Interface swaps in an antibody Fv against an acyltransferase

The target was an acyltransferase, or possibly one domain of it: MKVHGPTELSASTHLGRNVNFNGLRVNGTGTLRIGDNFHSGEDCLIVTQNHRYHGEALPYDANYDLLPVTVGDNVWFGSRVTVLGGVTIGEGAIVQAASCVVKDVPAGAIVGGHPASQFSERDMAHYERLKSEDRFH

The starting Fv, numbered sequentially along each chain: VH: QVQLVQSGAEVKKPGASVKVSCKAFGYTFTSGFLHWVRQAPGQGLEWVGWINPKNGDTNYAQKFQGRVTMTRDTSISTAYMELSRLRSDDTAVYYCARGGGYSGAFAIWGQGTMVTVSS VL: DIQMTQSPSSVSASVGDRVTIACRASESIEILVNWYQQRPGKAPQLLIYANDNLESGVPSRFSGSGSGTDFTLTINSLQPEDFATYYCQQAFGVIFTFGGGTKLEIK

Predicted complex (target, then binder):
């Protein structure tokens, strides 16, 4: 694990090998799984829980809904990426800087915006060749 | 070998619709987004929108919202752009292009389709 | 939408000259700019993607640089086939926007 900026992981965070953080904070106690060769830019946020707003108090009660997040291998987050709870980000996905991920991201997809949506994709033949040759940064 | 081939030139009257086709050769049609770009005579390039051929999702430039419809038929590797309620300032060459990679760059372009709108 | 302001709108130059073309985004697009060449009567062709990466087959006399809001395309030692119109394009988010173009003419 390499850390080059302020990073706060939860006790429920599980990391693969060769992960790199330029700055990432996890908010919540829901499970976060991050695969191999993950890279984050600066000031990223992953949310793994929500306050329970449909309970017995306003604006929410003392309970949380846990919303696990899974991030596959070889994923890259640009700076200032936010991920909301309960999503799966497929292997090889790229999340453009300043994006807010609110739904699952398919493997190899390139997404951007707030809310993030796909606008491009990897060349998967190229990706699979590099992966088979162990060409990791 | 990799190419995009567009339908032929169209002449239309104001108020009509036009549907331009773009057929893909030499690559997996559902791999990469297809964009439409137009160019009025003597003018610059103007992005119209994109379609994701995998699922049919579209995104249109605000200027064309409500007048453009992009579709595809994966069985014949063909994308379509339909522009309705044509007016004279829709006269342009319409290109399709394949986008991909980190920046969504358009590496493959069709030959262009001239659409002329005249009374 | 992010606006792309391209300058100059035209430039006259001779074979062998060095030319720079500027493109400014109305807000930061990091490195998400692409550059295209369009010869008269032809479809545009990709030159440079993601700021500074040459597309396969593009001669090394072309280069891109910049970040954030300010980007440049440089052509070193102009050749006769380089007299064309050049466009920058932003690709930040799901909306794509072209600059107004720069026509490069023989002097």
């Amino acid at each position: 694990m390499k850390v080059h900026g302020p990073t706060e992981l939860s006790a429920s965070t599980h990391l693969g090998r060769n992960v790199n953080f330029n700055g990432l904070r996890v908010n919540g106690t829901g499970t976060l799984r991050i695969g191999d060769n993950f890279h984050s830019g600066e000031d990223c946020l992953i949310v793994t829980q929500n306050h329970r707003y449909h309970g017995e108090a306003l604006p929410y009660d003392a309970n949380y809904d846990l919303l696990p997040v899974t991030v596959g291998d070889n994923v890259w987050f640009g700076s200032r990426v936010t991920v909301l709870g309960g999503v799966t980000i497929g292997e090889g996905a790229i999340v453009q800087a300043a994006s807010c991920v609110v739904k699952d991201v398919p493997a190899g997809a390139i997404v951007g915006g707030h809310p993030a949506s796909q606008f491009s994709e990897r060349d998967m033949a190229h990706y699979e060749r590099l992966k088979s040759e162990d060409r990791f940064h | 070998q990799v190419q995009l081939v567009q339908s032929g030139a169209e002449v239309k009257k104001p108020g009509a619709s036009v549907k331009v086709s773009c057929k893909a050769f030499g690559y997996t049609f559902t791999s990469g987004f297809l964009h439409w770009v137009r160019q009025a005579p003597g003018q610059g390039l103007e992005w119209v929108g994109w379609i994701n051929p995998k699922n049919g999702d579209t995104n249109y430039a605000q200027k064309f919202q409500g007048r453009v419809t992009m579709t595809r038929d994966t069985s014949i590797s063909t994308a379509y752009m339909e522009l309705s309620r044509l007016r004279s300032d829709d006269t342009a060459v319409y290109y399709c292009a394949r986008g991909g990679g980190y920046s969504g760059a358009f590496a493959i372009w069709g030959q262009g389709t001239m659409v002329t709108v005249s009374s | 939408d992010i606006q792309m302001t391209q300058s100059p709108s035209s430039v006259s130059a001779s074979v062998g000259d060095r030319v720079t073309i500027a493109c400014r985004a109305s807000e930061s697009i990091e490195i998400l700019v692409n550059w295209y060449q369009q010869r008269p009567g032809k479809a545009p062709q990709l030159l440079i993607y993601a700021n500074d990466n040459l597309e396969s087959g593009v001669p090394s006399r072309f280069s891109g640089s910049g970040s954030g809001t300010d980007f440049t395309l440089t052509i070193n030692s102009l050749q006769p086939e380089d007299f064309a119109t050049y466009y920058c394009q932003q690709a930040f988010g799901v909306i794509f926007t072209f600059g107004g173009g720069t026509k490069l003419e023989i002097k």

All structures and effects described here came from computation, and none was measured in an experiment.

1. Heavy Y102E, in CDR-H3, ranked far worse than the starting Fv, which remained the working design. The tyrosine had rested against target W76 and I94, while the glutamate mutant could not be placed reliably, so its contacts were unknown. A charged carboxylate was probably a poor substitute for a ring on this hydrophobic patch.

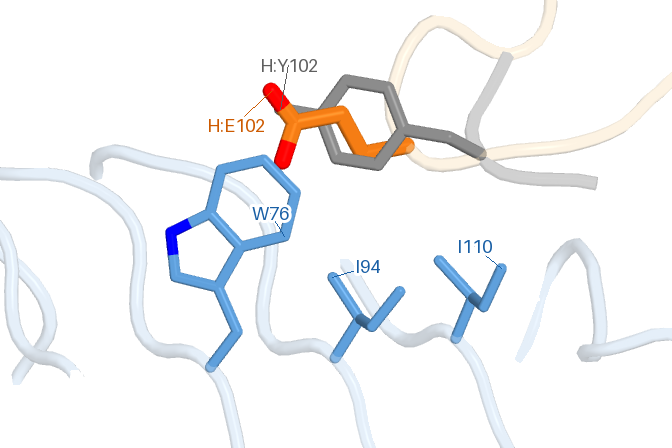
Heavy Y102E is shown with the old side chain in gray, the new one in orange, and target W76, I94 and I110 in blue. Here and below, any dashes link polar atoms that lie close in one sampled model; the description keeps to bonds found in a majority of the models.

2. Light V94G, in CDR-L3, was predicted to improve binding and entered the working design. Valine had leaned on target S117 and F119, whereas glycine only grazed F119. Reduced contact did not explain the gain, though glycine may have relieved crowding or let the loop take a more comfortable shape.

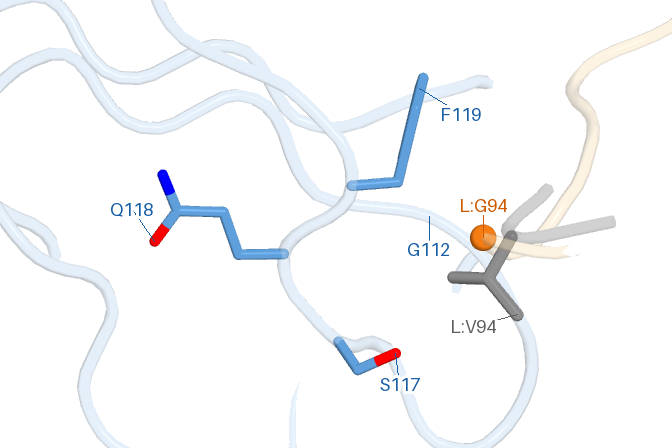
Light V94G is shown beside target S117, Q118 and F119.

3. Heavy S31T + light L32N, in CDR-H1 and CDR-L1, scored above the working design, and both swaps were carried forward. Heavy T31 gave up the serine's hydrogen bond to target E121. Light N32 stayed against target Q96 and added a hydrogen bond to it, which leucine's side chain cannot make. Elsewhere, light E30 gained a salt bridge to target R80, heavy Y102 reached target Q96 and the A97 backbone, and light F96 left target F119. Pairing two amides plausibly helped, but this mutant alone could not separate the swaps.

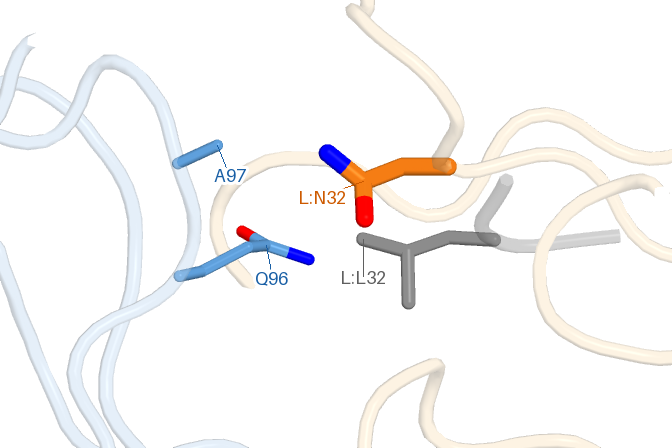
Light L32N is shown with target Q96 and A97.

4. Heavy Y102H was predicted to be harmless but no improvement, so tyrosine stayed. Histidine still covered target W76 and I94, although it lost the contact with Q96 and the hydrogen bond to the A97 backbone. Among other shifts, light N32 moved its hydrogen bond from target Q96 to that backbone. The tie suggested that a ring on the hydrophobic patch mattered more than the tyrosine hydroxyl.

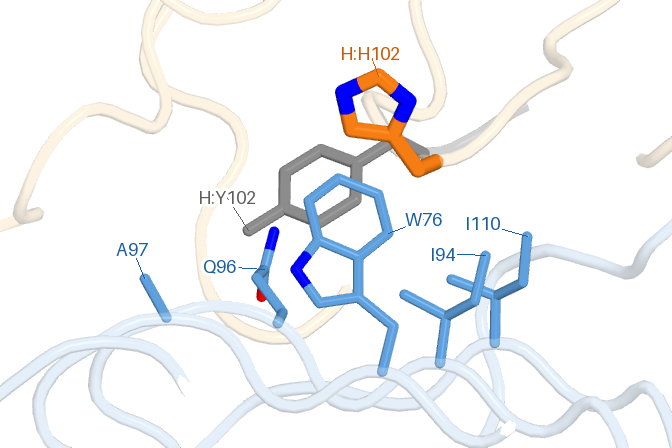
Heavy Y102H appears among target W76, I94, Q96 and A97.

5. Heavy T31R + light N32F was predicted to bind worse than the working design and was dropped. The arginine only skimmed target E121, D123, M124 and A125, forming no salt bridge. The phenylalanine lay against target Q96 and A97 without the asparagine's hydrogen bond, while heavy Y102 lost its hold on those two residues and light F92 left target H114. Losing the polar partner for Q96 may have hurt, but either swap could have been responsible.

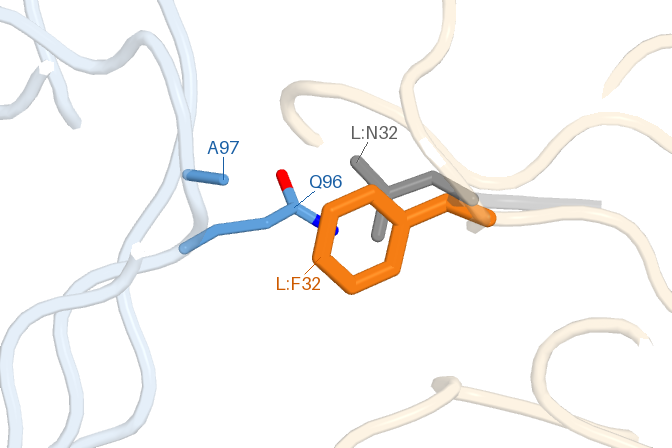
Light N32F is drawn next to target Q96 and A97.

6. Light S28R, in CDR-L1, ranked level with the working design and was not kept. Serine had made only marginal contact with target R80, and arginine put a second positive charge close to it. Any repulsion seemed to cost little, perhaps because a flexible side chain at the edge of an interface can be screened by solvent.

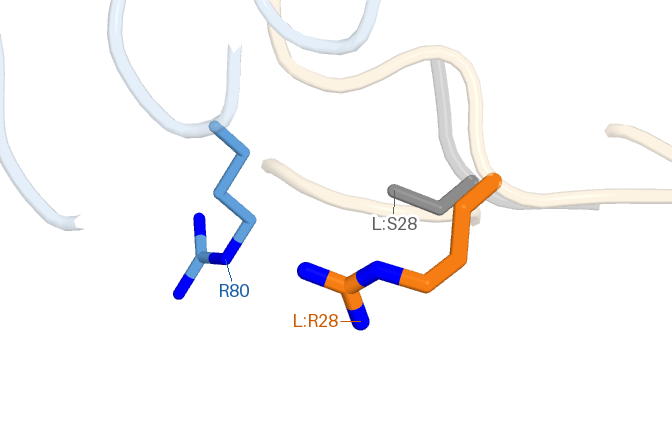
Light S28R is shown with target R80.

7. Heavy G100R + heavy Y102V, both in CDR-H3, scored below the working design and was set aside. Like the glycine before it, arginine merely brushed target S120. Valine kept the contacts with target W76 and I94 but not those with Q96 and A97. Histidine had lost the same ones harmlessly, so the missing ring or the replacement of a flexible glycine seemed likelier causes, though neither was isolated.

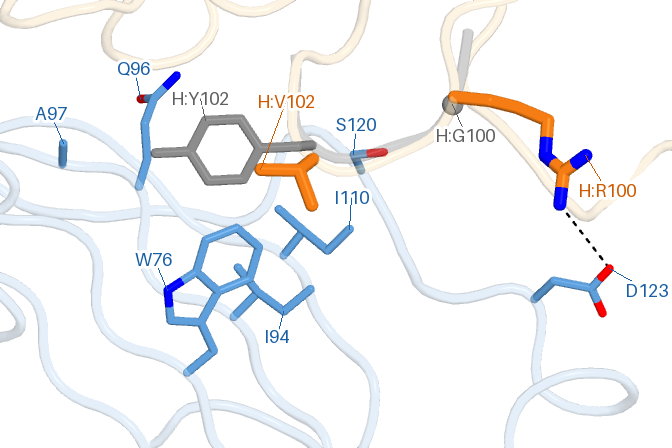
Heavy G100R + heavy Y102V is shown with target W76, I94, Q96, A97 and S120.

8. Heavy T31K was predicted to impair binding, and the working design kept threonine. Both side chains made only glancing contact with target E121, so the contacts did not explain the drop. As with arginine at this position, a positive charge near an acidic residue produced no salt bridge.

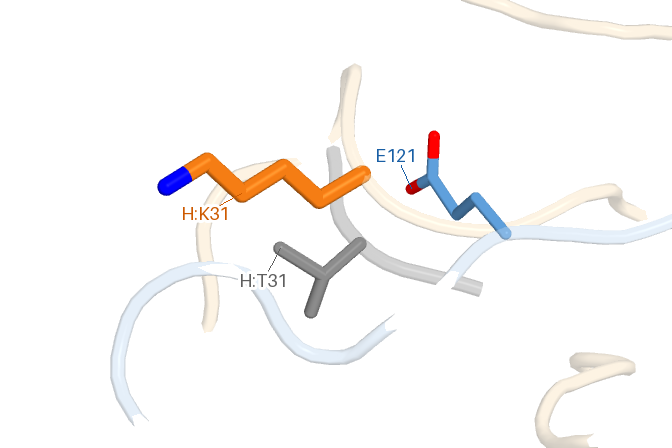
Heavy T31K is drawn beside target E121.

9. Heavy Y102P + light F92V, in CDR-H3 and CDR-L3, ranked far worse than the working design and was discarded. Proline still met target W76 and I94 and made a backbone hydrogen bond to Q96, but lost the bond to A97. Light F92 had nestled against target Q96, A98, G113 and H114, whereas valine hardly reached Q96 and G113. Hydrogen bonds from heavy G32, heavy G101 and light N32 also disappeared. A constrained heavy loop and a poorly filled light-chain site could both have contributed.

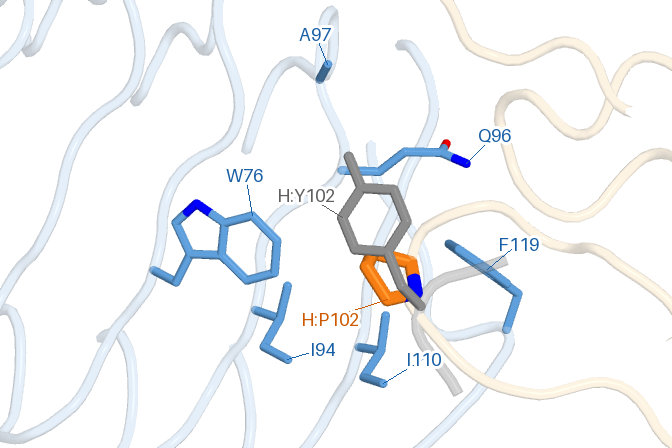
Heavy Y102P appears with target W76, I94, Q96 and A97.

10. Heavy G101D, in CDR-H3, was predicted to be harmful, leaving the working design unchanged. The glycine backbone had hydrogen-bonded to target S120. Aspartate lost that bond and sat loosely near target I110, F119 and S120. Heavy G32 also lost its bond to target E121, and heavy Y102 its contacts with target Q96 and A97. Glycine probably allowed a close backbone approach that a charged side chain beside hydrophobic residues disturbed.

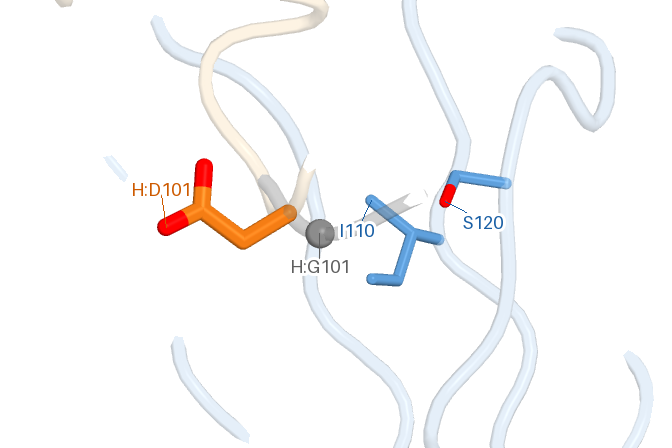
Heavy G101D is shown near target I110 and S120.

11. Light E30D, in CDR-L1, was predicted to bind better, and this mutant became the working design. The shorter acid kept the salt bridge to target R80 and settled against A98 instead of R80 and A97, while light N32 gained a hydrogen bond to the target A97 backbone. The same charge on a shorter arm may have seated the loop more snugly. Heavy G32 and Y102 lost the same contacts as in the previous mutant, suggesting that those were dispensable.

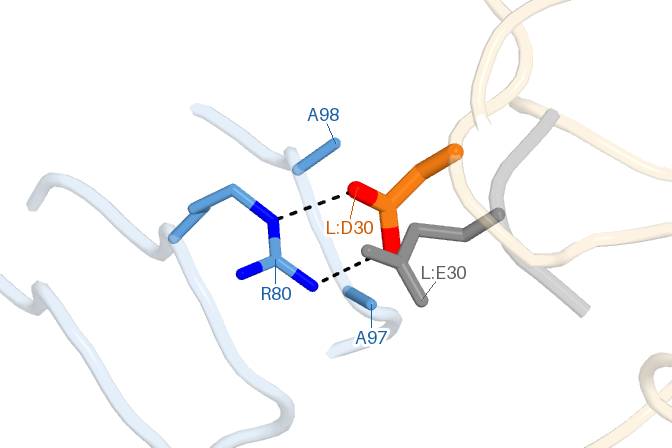
Light E30D is drawn with target R80, A97 and A98.

12. Heavy F33L + light F92Y, in CDR-H1 and CDR-L3, scored far below the new working design and was not kept. Heavy F33 had spanned target Q118, F119 and S120, but leucine held only F119. Light Y92 hydrogen-bonded to the backbone of target A98 and H114, yet no longer fitted closely against Q96 or H114. The new bonds evidently did not offset the costs, which could not be assigned to either swap alone.

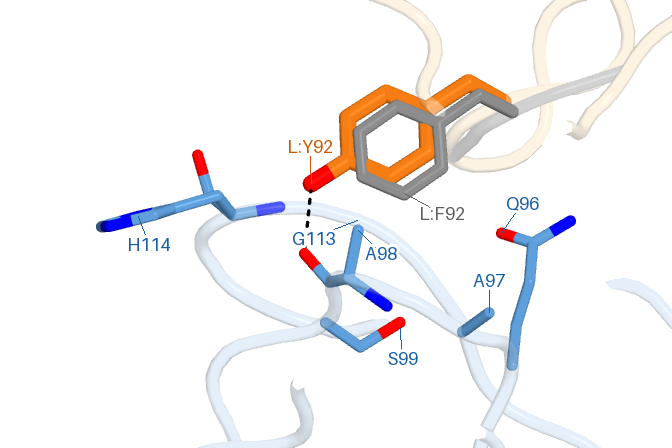
Light F92Y appears among target Q96, A98, G113 and H114.

13. Light N32L, a return to the starting residue, was predicted to impair binding severely, so asparagine stayed. Leucine still touched target Q96 but could not hydrogen-bond to the A97 backbone. Light D30 lost target R80 and A98, and light F92 also lost A98, although heavy G32 and W50 gained contacts. This single swap showed the asparagine's value in the working design, probably as a polar anchor that positioned its neighbours.

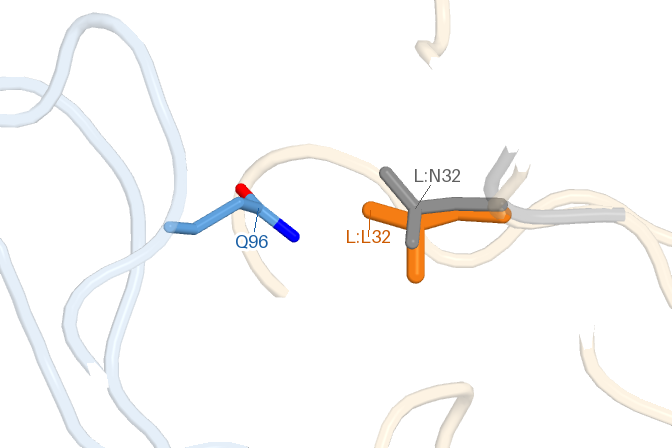
Light N32L is shown by target Q96, with the old binder superimposed on the new pose.

14. Heavy F33Y scored about the same as the working design, which retained phenylalanine. Tyrosine stayed against target F119 and S120 while giving up Q118. An aromatic ring over this strand appeared sufficient, with no evident benefit from the hydroxyl.

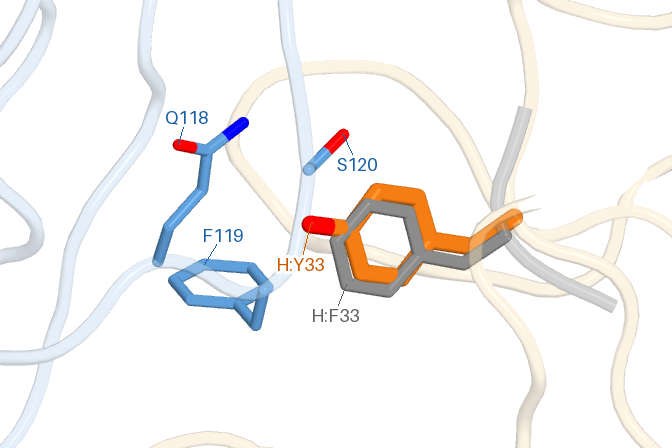
Heavy F33Y is drawn alongside target Q118, F119 and S120.

15. Light F92N was predicted to bind far worse than the working design and was dropped. The ring's broad contact with target Q96, A98, G113 and H114 shrank to a faint touch on Q96. Light D30 lost target R80 and A98, and light N32 shifted its hydrogen bond from the target A97 backbone to Q96. The small polar side chain probably left this site underfilled and unsettled CDR-L1 as well.

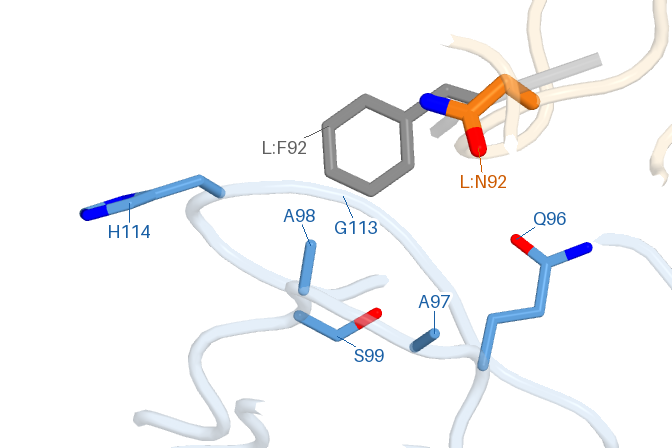
Light F92N is shown with target Q96, A98, G113 and H114.

The best design overall was mutant 11, carrying heavy S31T + light E30D + light L32N + light V94G. It ranked far better than the start, and its interface was predicted with confidence.

Its sequence: VH: QVQLVQSGAEVKKPGASVKVSCKAFGYTFTTGFLHWVRQAPGQGLEWVGWINPKNGDTNYAQKFQGRVTMTRDTSISTAYMELSRLRSDDTAVYYCARGGGYSGAFAIWGQGTMVTVSS VL: DIQMTQSPSSVSASVGDRVTIACRASESIDINVNWYQQRPGKAPQLLIYANDNLESGVPSRFSGSGSGTDFTLTINSLQPEDFATYYCQQAFGGIFTFGGGTKLEIK

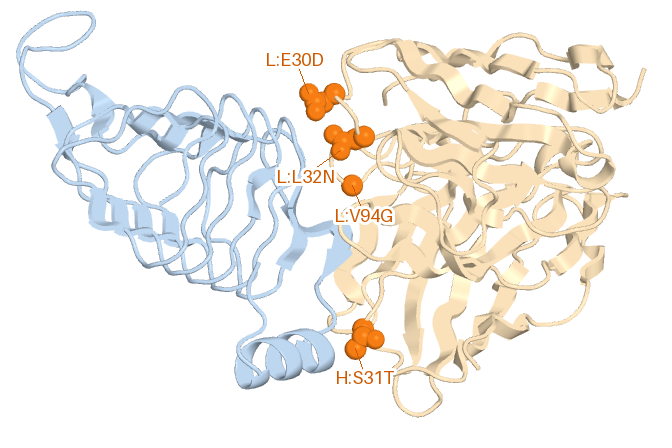
The whole final complex is shown with the target in pale blue, the binder in pale orange, and side chains that differ from the start as orange spheres.

On the light chain, the predictions favored a close fit around the target loop at Q96 to A98. That meant a short acid at light 30 to pair with target R80, asparagine at light 32 to meet target Q96 and the A97 backbone, and phenylalanine at light 92 to reach across to target G113 and H114. The backbones of light A91 and G93 also hydrogen-bonded to target Q96, and glycine was preferred to valine at light 94.

On the heavy chain, they favored tyrosine or histidine at 102 over target W76 and I94, phenylalanine or tyrosine at 33 over target F119 and S120, and glycine at 101 for its backbone bond to target S120. Heavy K54 formed a salt bridge with target E121 but was never varied, and the contribution of heavy S31T was never isolated.

The clearest things to avoid were acids at heavy 101 or 102, lysine at heavy 31, leucine at light 32 and asparagine at light 92. Every mutant that removed an aromatic ring from heavy 33, heavy 102 or light 92 also ranked worse, although several of those carried a second swap.